Designing an antibody Fv against a PqqD family protein

The target is a PqqD family protein from a Gemmatimonadota bacterium.

Target sequence: MPGETTYTIPDEVLTAQLEGEAVLLDLQTKRYYRLNATAARIWKGVEDRLEPNQIVSALMEEFTVAQTTAQAETERTLRDLRARGLLT

Starting Fv, numbered sequentially along each chain: VH: EVKLLESGPGLVQPSQTLSLTCTVSGFSVTSAQISWVRQPPGKGLEWIAAIEILGYKLYNSALKSRLSINRDTSKSQVFLKMNSLQTEDTAIYFCTRMAPKYKPDYWGPGTMVTVSS VL: DIQMTQSPPSLSASLGDKVTITCQASQDINKYLAWYQQKPGKAPRQLIRYASKLELGTPSRFSGSGSGRDFSFSISNVASEDIASYYCLQYYDVSTFGAGTKLEIK

Backbone model:
């Protein structure tokens, strides 16, 4: 079910928005992570509790990229963020 | 001022490889999708390939096995290669830009490629 | 690839008429459809993006509508400068053009 696939940002991860990009601070590890424009939009989608397919649509509109590109980039970015402990 | 300009060989023989260059100015080649579109004489438009802002490559499925698209950001150029040319590949070849939201598209003037013995 | 069925292939109109061109996609493409005008001997020009959003410089007598699989393009108050071929393009996935519609003024 679409509503069953959600990601959660841990409380210790702080976000600063910087004109279409973002910086994440993980207070537990004391690490900074820079997100380029597409990663920042994906992150914003997670903050807004969008489903992955809604995030894909947002990328297609803002960046004028094909659906397959937006899907691949969303999947890669969410996987990477989870692997780094920035999503649960 | 945004400009795109195609360059290519004009006349080529069947079975040869076509190499086309799109030289852009007035924008970064990574800030928009750059596509190649062809038009055989007297016929409609056929989209053939694109390179997207993230570097992903898209190809017309009927032509994909013969196509390669690449870009060189330092030279502000996008390249199209098409191997195993046939006479049906005779067309005007355009490069074009579809930029993100609310920015206009731009087209080069096109370059004629004739595939003939 | 997604096929685009465009009709009619040609169209003859009087000045001041309203004309309508349609495109049907072989699958749901949401609103990721653009309309292009090509005057004889010239490169094409995008008039409409996202099914209904007029590009900068497109006269307001041009309009587009639709979503999913069925899309329409209309010219109200047809003028002599509208003599051209018109194409739809889907850009939901690997892009494809419709076959085109040639507009003539009688």
């Amino acid at each position: 079910m679409p509503g069953e696939t959600t990601y959660t940002i841990p409380d210790e991860v702080l976000t600063a928005q910087l004109e279409g990009e973002a910086v994440l601070l993980d207070l537990q590890t004391k690490r900074y992570y820079r997100l380029n424009a597409t990663a920042a939009r994906i992150w914003k989608g997670v903050e807004d509790r969008l489903e992955p397919n809604q995030i894909v649509s947002a990328l297609m509109e803002e960046f004028t990229v094909a659906q397959t590109t937006a899907q691949a980039e969303t999947e890669r970015t969410l996987r990477d963020l989870r692997a780094r402990g920035l999503l649960t | 001022e945004v400009k795109l300009l195609e360059s290519g060989p004009g006349l080529v023989q069947p079975s040869q490889t076509l190499s086309l260059t799109c030289t852009v100015s007035g924008f970064s080649v990574t800030s928009a999708q750059i596509s190649w579109v062809r038009q055989p004489p007297g016929k409609g438009l056929e989209w053939i390939a694109a390179i997207e802002i993230l570097g992903y490559k898209l190809y017309n499925s009927a032509l994909k096995s013969r196509l390669s698209i690449n870009r060189d950001t330092s030279k502000s150029q996008v390249f199209l290669k098409m191997n195993s040319l046939q006479t049906e590949d005779t067309a005007i070849y355009f490069c074009t830009r579809m930029a993100p939201k609310y920015k206009p598209d731009y087209w080069g003037p096109g370059t004629m490629v004739t595939v003939s013995s | 690839d997604i096929q685009m069925t465009q009709s009619p292939p040609s169209l003859s109109a009087s000045l001041g008429d309203k004309v309508t061109i349609t495109c049907q996609a072989s699958q749901d493409i949401n609103k990721y459809l653009a309309w292009y005008q090509q005057k004889p001997g010239k490169a094409p020009r995008q008039l409409i993006r996202y099914a209904s959003k007029l590009e900068l410089g497109t006269p307001s007598r041009f309009s587009g509508s639709g979503s999913g699989r069925d899309f329409s393009f209309s010219i109200s108050n047809v003028a002599s400068e509208d003599i051209a071929s018109y194409y739809c393009l889907q850009y939901y996935d690997v892009s494809t053009f419709g076959a085109g519609t040639k507009l003539e003024i009688k």

All structures and binding outcomes here are computed predictions, not measurements.

Problem: With the starting Fv as the baseline, what does heavy-chain A32S/M98R do? A32 has no stable target contact, while M98 rests against target T64.

Solution: Predicted affinity is about unchanged, and the baseline stays. Heavy-chain S32 grazes target F63 and T64, while heavy-chain R98 keeps the packing and hydrogen-bonds to the target backbone at T64 and V65. Other contacts form nearby, but heavy-chain L58 leaves target A66 and light-chain Y92 leaves target M60, so gains and losses may cancel.

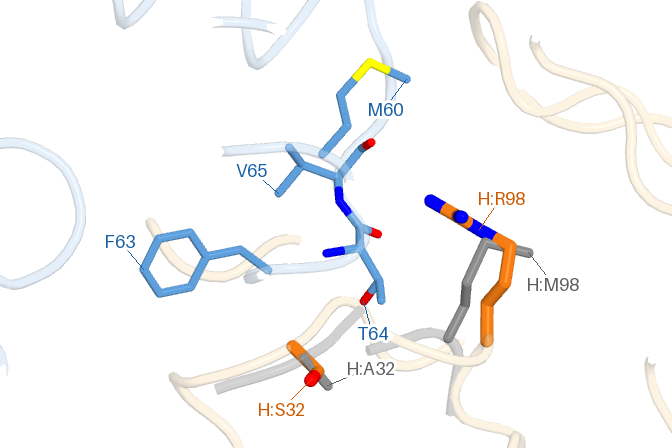
Heavy-chain A32S/M98R near target M60, F63, T64 and V65, with old side chains gray, new ones orange and target residues blue. Only one of the repeated predictions is pictured each time, with dashes for its possible hydrogen bonds; only those that persist from model to model count as bonds in the text.

Problem: What about heavy-chain M98E with light-chain D93V? The methionine lies against target T64, and the aspartate hydrogen-bonds to target T68.

Solution: Computed binding goes down sharply, and the baseline stands. The Fv cannot be placed reliably, so its new contacts are unknown. Valine cannot supply the aspartate's hydrogen bond, and burying a glutamate may be costly; either change could be responsible.

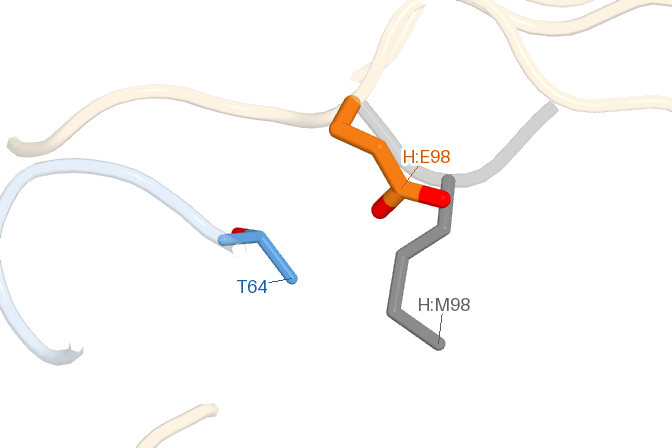
Heavy-chain M98E beside target T64.

Problem: How does heavy-chain Q33E with light-chain Y50K fare? The glutamine only brushes target T64, as the tyrosine does target E61.

Solution: This design ranks far worse and is dropped, with no dependable model of the complex. Such faint original contacts do not explain the loss, though both changes introduce charges that may be hard to accommodate.

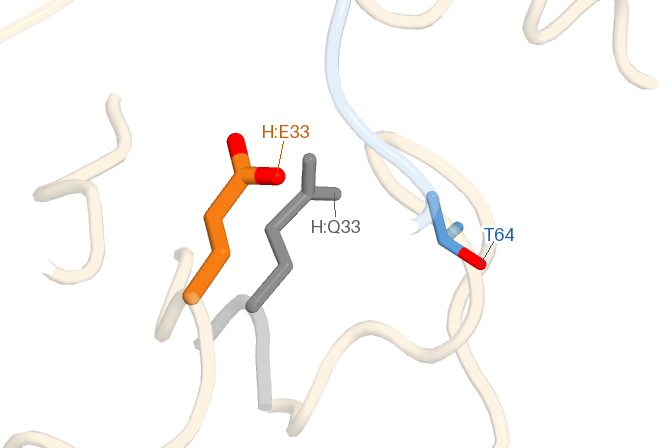
Heavy-chain Q33E next to target T64.

Problem: What follows from heavy-chain Y56N with light-chain V94T? The tyrosine leans on target T69 and hydrogen-bonds to target E73, while the valine makes no lasting contact.

Solution: Predicted affinity decreases greatly, so neither change is kept. The binding geometry becomes uncertain. Asparagine is probably too small to cover the target helix as the ring does, although the light-chain change may contribute.

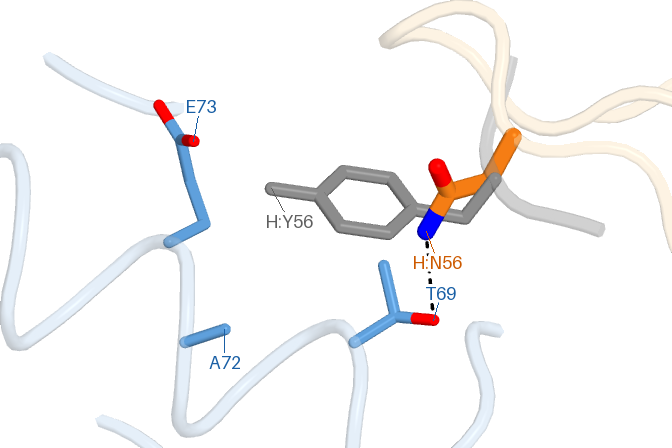
Heavy-chain Y56N with target T69, A72 and E73.

Problem: What is the effect of heavy-chain L58S with light-chain Y92W? The leucine touches target A66. The tyrosine sits against target M60 and Q67, and its backbone hydrogen-bonds to that of Q67.

Solution: The pair is predicted to be very harmful and is discarded. No trustworthy bound structure emerges. Serine may give up useful hydrophobic packing, or the larger tryptophan may crowd the backbone pairing.

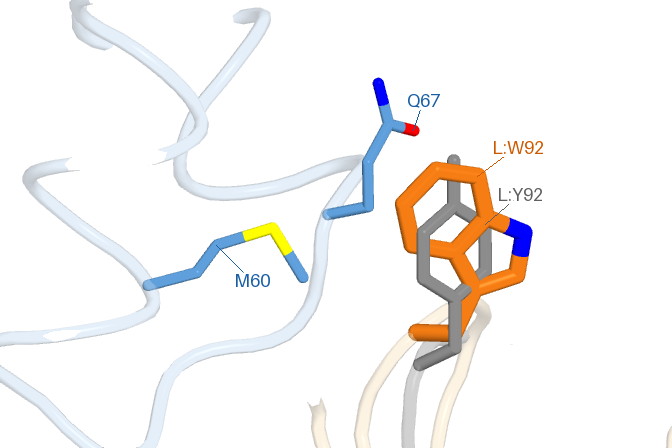
Light-chain Y92W beside target M60 and Q67.

Problem: What happens with heavy-chain Q33V/A99G? Both original residues, in CDR-H1 and CDR-H3 respectively, just skim target T64.

Solution: Computed binding goes down steeply, leaving the baseline in place and the new contacts undetermined. Valine removes a polar group near the target loop, and glycine may loosen CDR-H3, but this design cannot separate the two.

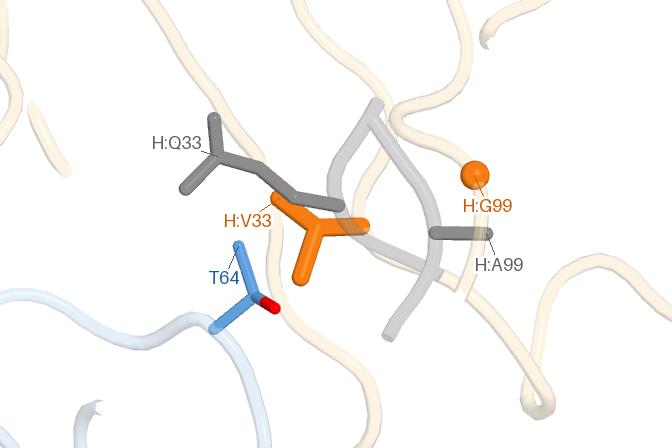
Heavy-chain Q33V/A99G near target T64.

Problem: Where does heavy-chain E52D/L58F rank? E52 nestles against target V65 and T69, hydrogen-bonding to T69 and the target backbone at A66. Heavy-chain L58 contacts that same alanine.

Solution: It ranks far worse than the baseline, which stays, and its placement is unresolved. Aspartate keeps the charge but is one carbon shorter, so it may not reach its partners. The bulkier phenylalanine could also be at fault.

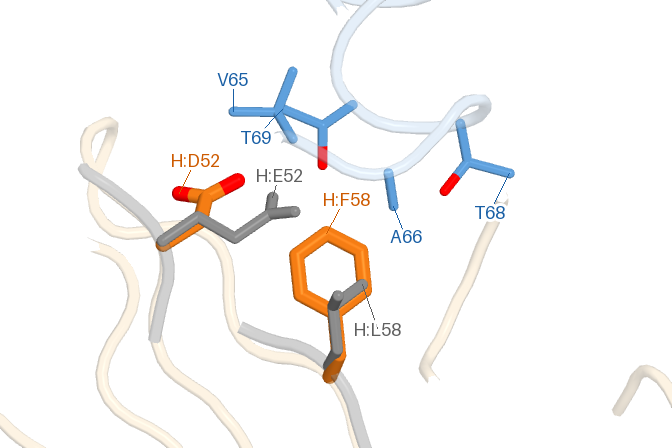
Heavy-chain E52D/L58F with target V65, A66, T68 and T69.

Problem: How about heavy-chain I53R with light-chain Y32H? The isoleucine meets target F63, and the tyrosine covers target M60.

Solution: There is a large decrease in predicted affinity, with no clear binding mode, and both changes are dropped. Those two target residues are hydrophobic, so a charged arginine or a smaller, polar histidine may suit them poorly.

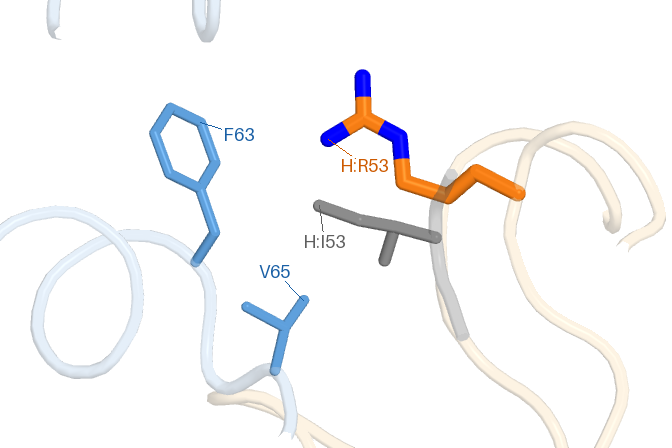
Heavy-chain I53R beside target F63 and V65.

Problem: What comes of heavy-chain Q33R/K101R? Q33 lightly touches target T64, while K101 grazes target E61, E62 and T64.

Solution: These changes are predicted to be strongly harmful, so the baseline holds. The complex is too uncertain to interpret. Despite the nearby target glutamates, arginine's broad tip may not fit at one or both positions.

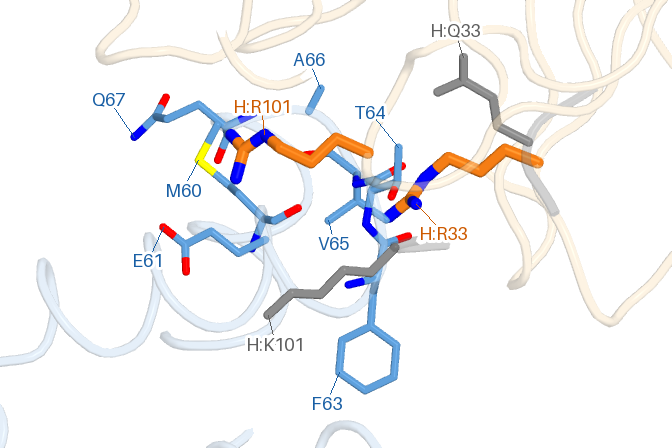
Heavy-chain Q33R/K101R near target M60, E61 and F63 through Q67.

Problem: What does light-chain N30Q/Y32F do? Within CDR-L1, N30 has no persistent contact, and Y32 rests on target M60.

Solution: Predicted affinity increases greatly, and this design becomes the baseline. Light-chain Q30 hydrogen-bonds to target S57, and light-chain F32 lies across target M60 and E61. Glutamine's extra carbon probably brings this helix within reach, while removing the tyrosine hydroxyl may let the ring settle closer. Neither change can be credited alone.

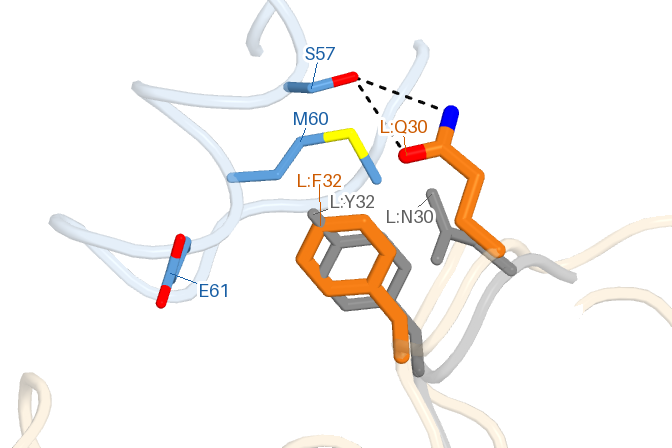
Light-chain N30Q/Y32F with target S57, M60 and E61.

Problem: How does heavy-chain M98L with light-chain R49T compare? The methionine presses against target T64, which the arginine, a framework residue, scarcely reaches.

Solution: The design ranks much worse and is set aside, with no reliable bound arrangement. Branched leucine may fit poorly against T64, or the arginine may support the neighboring binder loops. The contacts do not settle which.

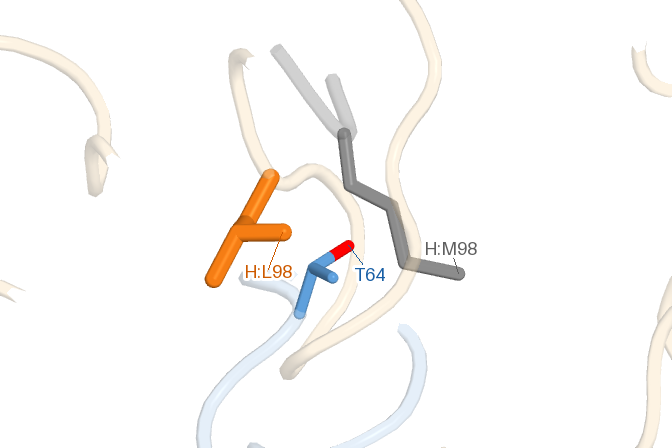
Heavy-chain M98L next to target T64.

Problem: What about heavy-chain L54M/Y56F in CDR-H2? L54 touches target T38 and E73, while Y56 rests on target T69 and hydrogen-bonds to E73.

Solution: The pair is predicted to be harmless but no real help, so the baseline stays. Methionine keeps leucine's contacts, and phenylalanine stays on target T69 without the hydrogen bond. Together with the asparagine design, this suggests the ring matters more than its hydroxyl.

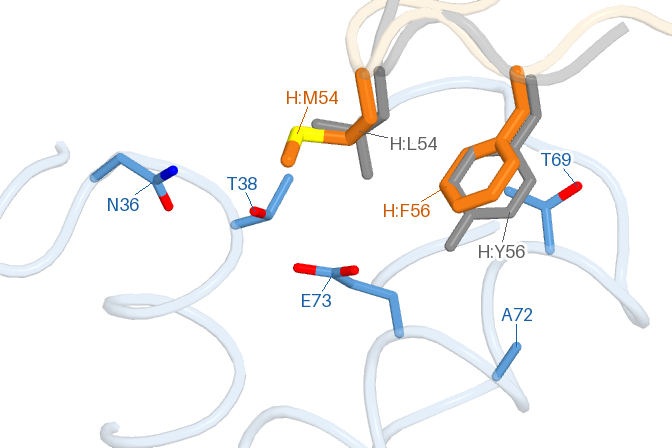
Heavy-chain L54M/Y56F with target N36, T38, T69, A72 and E73.

Problem: What results from heavy-chain I34V/M98F? I34 makes no consistent target contact, and M98 adjoins target T64.

Solution: Computed binding holds roughly level, and neither change is adopted. The valine likewise has no steady partner, while phenylalanine takes over the packing against T64. There appears to be room here for a flat ring.

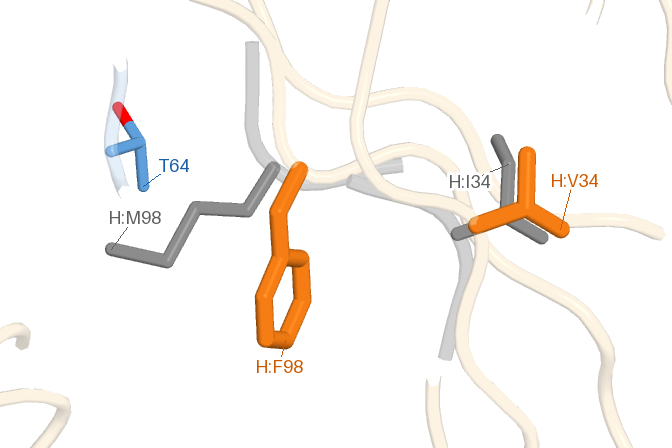
Heavy-chain I34V/M98F with target T64.

Problem: How does heavy-chain Q33T/A99G fare? In the current baseline, Q33 hydrogen-bonds to the backbone of target T64, and A99 uses its own backbone to hydrogen-bond to that residue.

Solution: It ranks better and becomes the baseline. Heavy-chain T33 and G99 preserve both bonds. Elsewhere, light-chain K53 gains a salt bridge to target E61, and light-chain D93 settles against target T68, so the smaller residues may allow a closer fit. The same glycine paired with valine ranked far worse, which hints that threonine's hydroxyl matters, although that design had a different baseline.

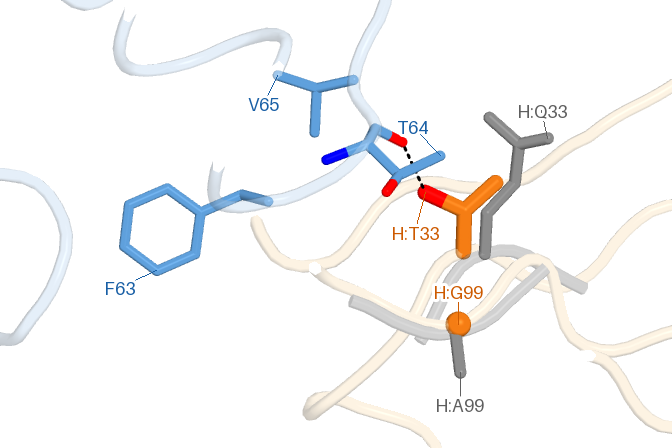
Heavy-chain Q33T/A99G near target F63, T64 and V65.

Problem: What is the effect of heavy-chain M98F with light-chain K53S? The methionine contacts target T64, and the lysine forms the salt bridge with target E61.

Solution: Predicted affinity hardly moves, and the baseline remains. Phenylalanine again lies against T64, while serine has no stable contact. The salt bridge probably contributes little, as is common for charge pairs exposed to water.

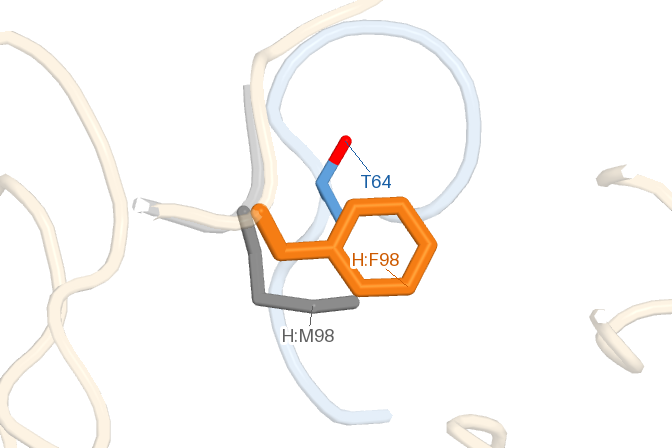
Heavy-chain M98F beside target T64.

The best design overall combines heavy-chain Q33T/A99G with light-chain N30Q/Y32F. It ranks far better than the starting Fv, and its interface is predicted with moderate confidence.

Final Fv: VH: EVKLLESGPGLVQPSQTLSLTCTVSGFSVTSATISWVRQPPGKGLEWIAAIEILGYKLYNSALKSRLSINRDTSKSQVFLKMNSLQTEDTAIYFCTRMGPKYKPDYWGPGTMVTVSS VL: DIQMTQSPPSLSASLGDKVTITCQASQDIQKFLAWYQQKPGKAPRQLIRYASKLELGTPSRFSGSGSGRDFSFSISNVASEDIASYYCLQYYDVSTFGAGTKLEIK

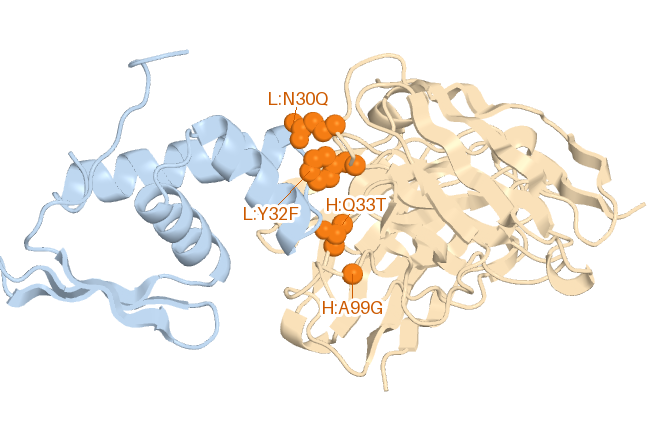
The final complex, with the target pale blue, the binder pale orange and side chains that differ from the start as orange spheres.

The predictions favor a binder that grips the target's T64 to A66 loop with hydrogen bonds and covers the flanking helices. On the heavy chain, that means a small polar T33 alongside G99, a glutamate's reach at 52, and methionine at 98, where phenylalanine or arginine also seems tolerated. For the helices, they favor hydrophobic heavy-chain residues at 53 and 54, an aromatic ring at 56, and K101 beside target E61 and E62.

On the light chain, they favor Q30 reaching target S57 together with F32 over target M60 and E61, while Y92 and D93 hold target Q67 and T68. The heavy-chain Y56 hydroxyl and the light-chain K53 salt bridge look dispensable.

The predictions disfavor heavy chains with a charge at 33 or 53, a shorter side chain at 52, no ring at 56, or glutamate or leucine at 98. They also disfavor designs with light-chain H32, W92 or V93. Each of these came with a second change, so the warnings about individual positions remain inferences.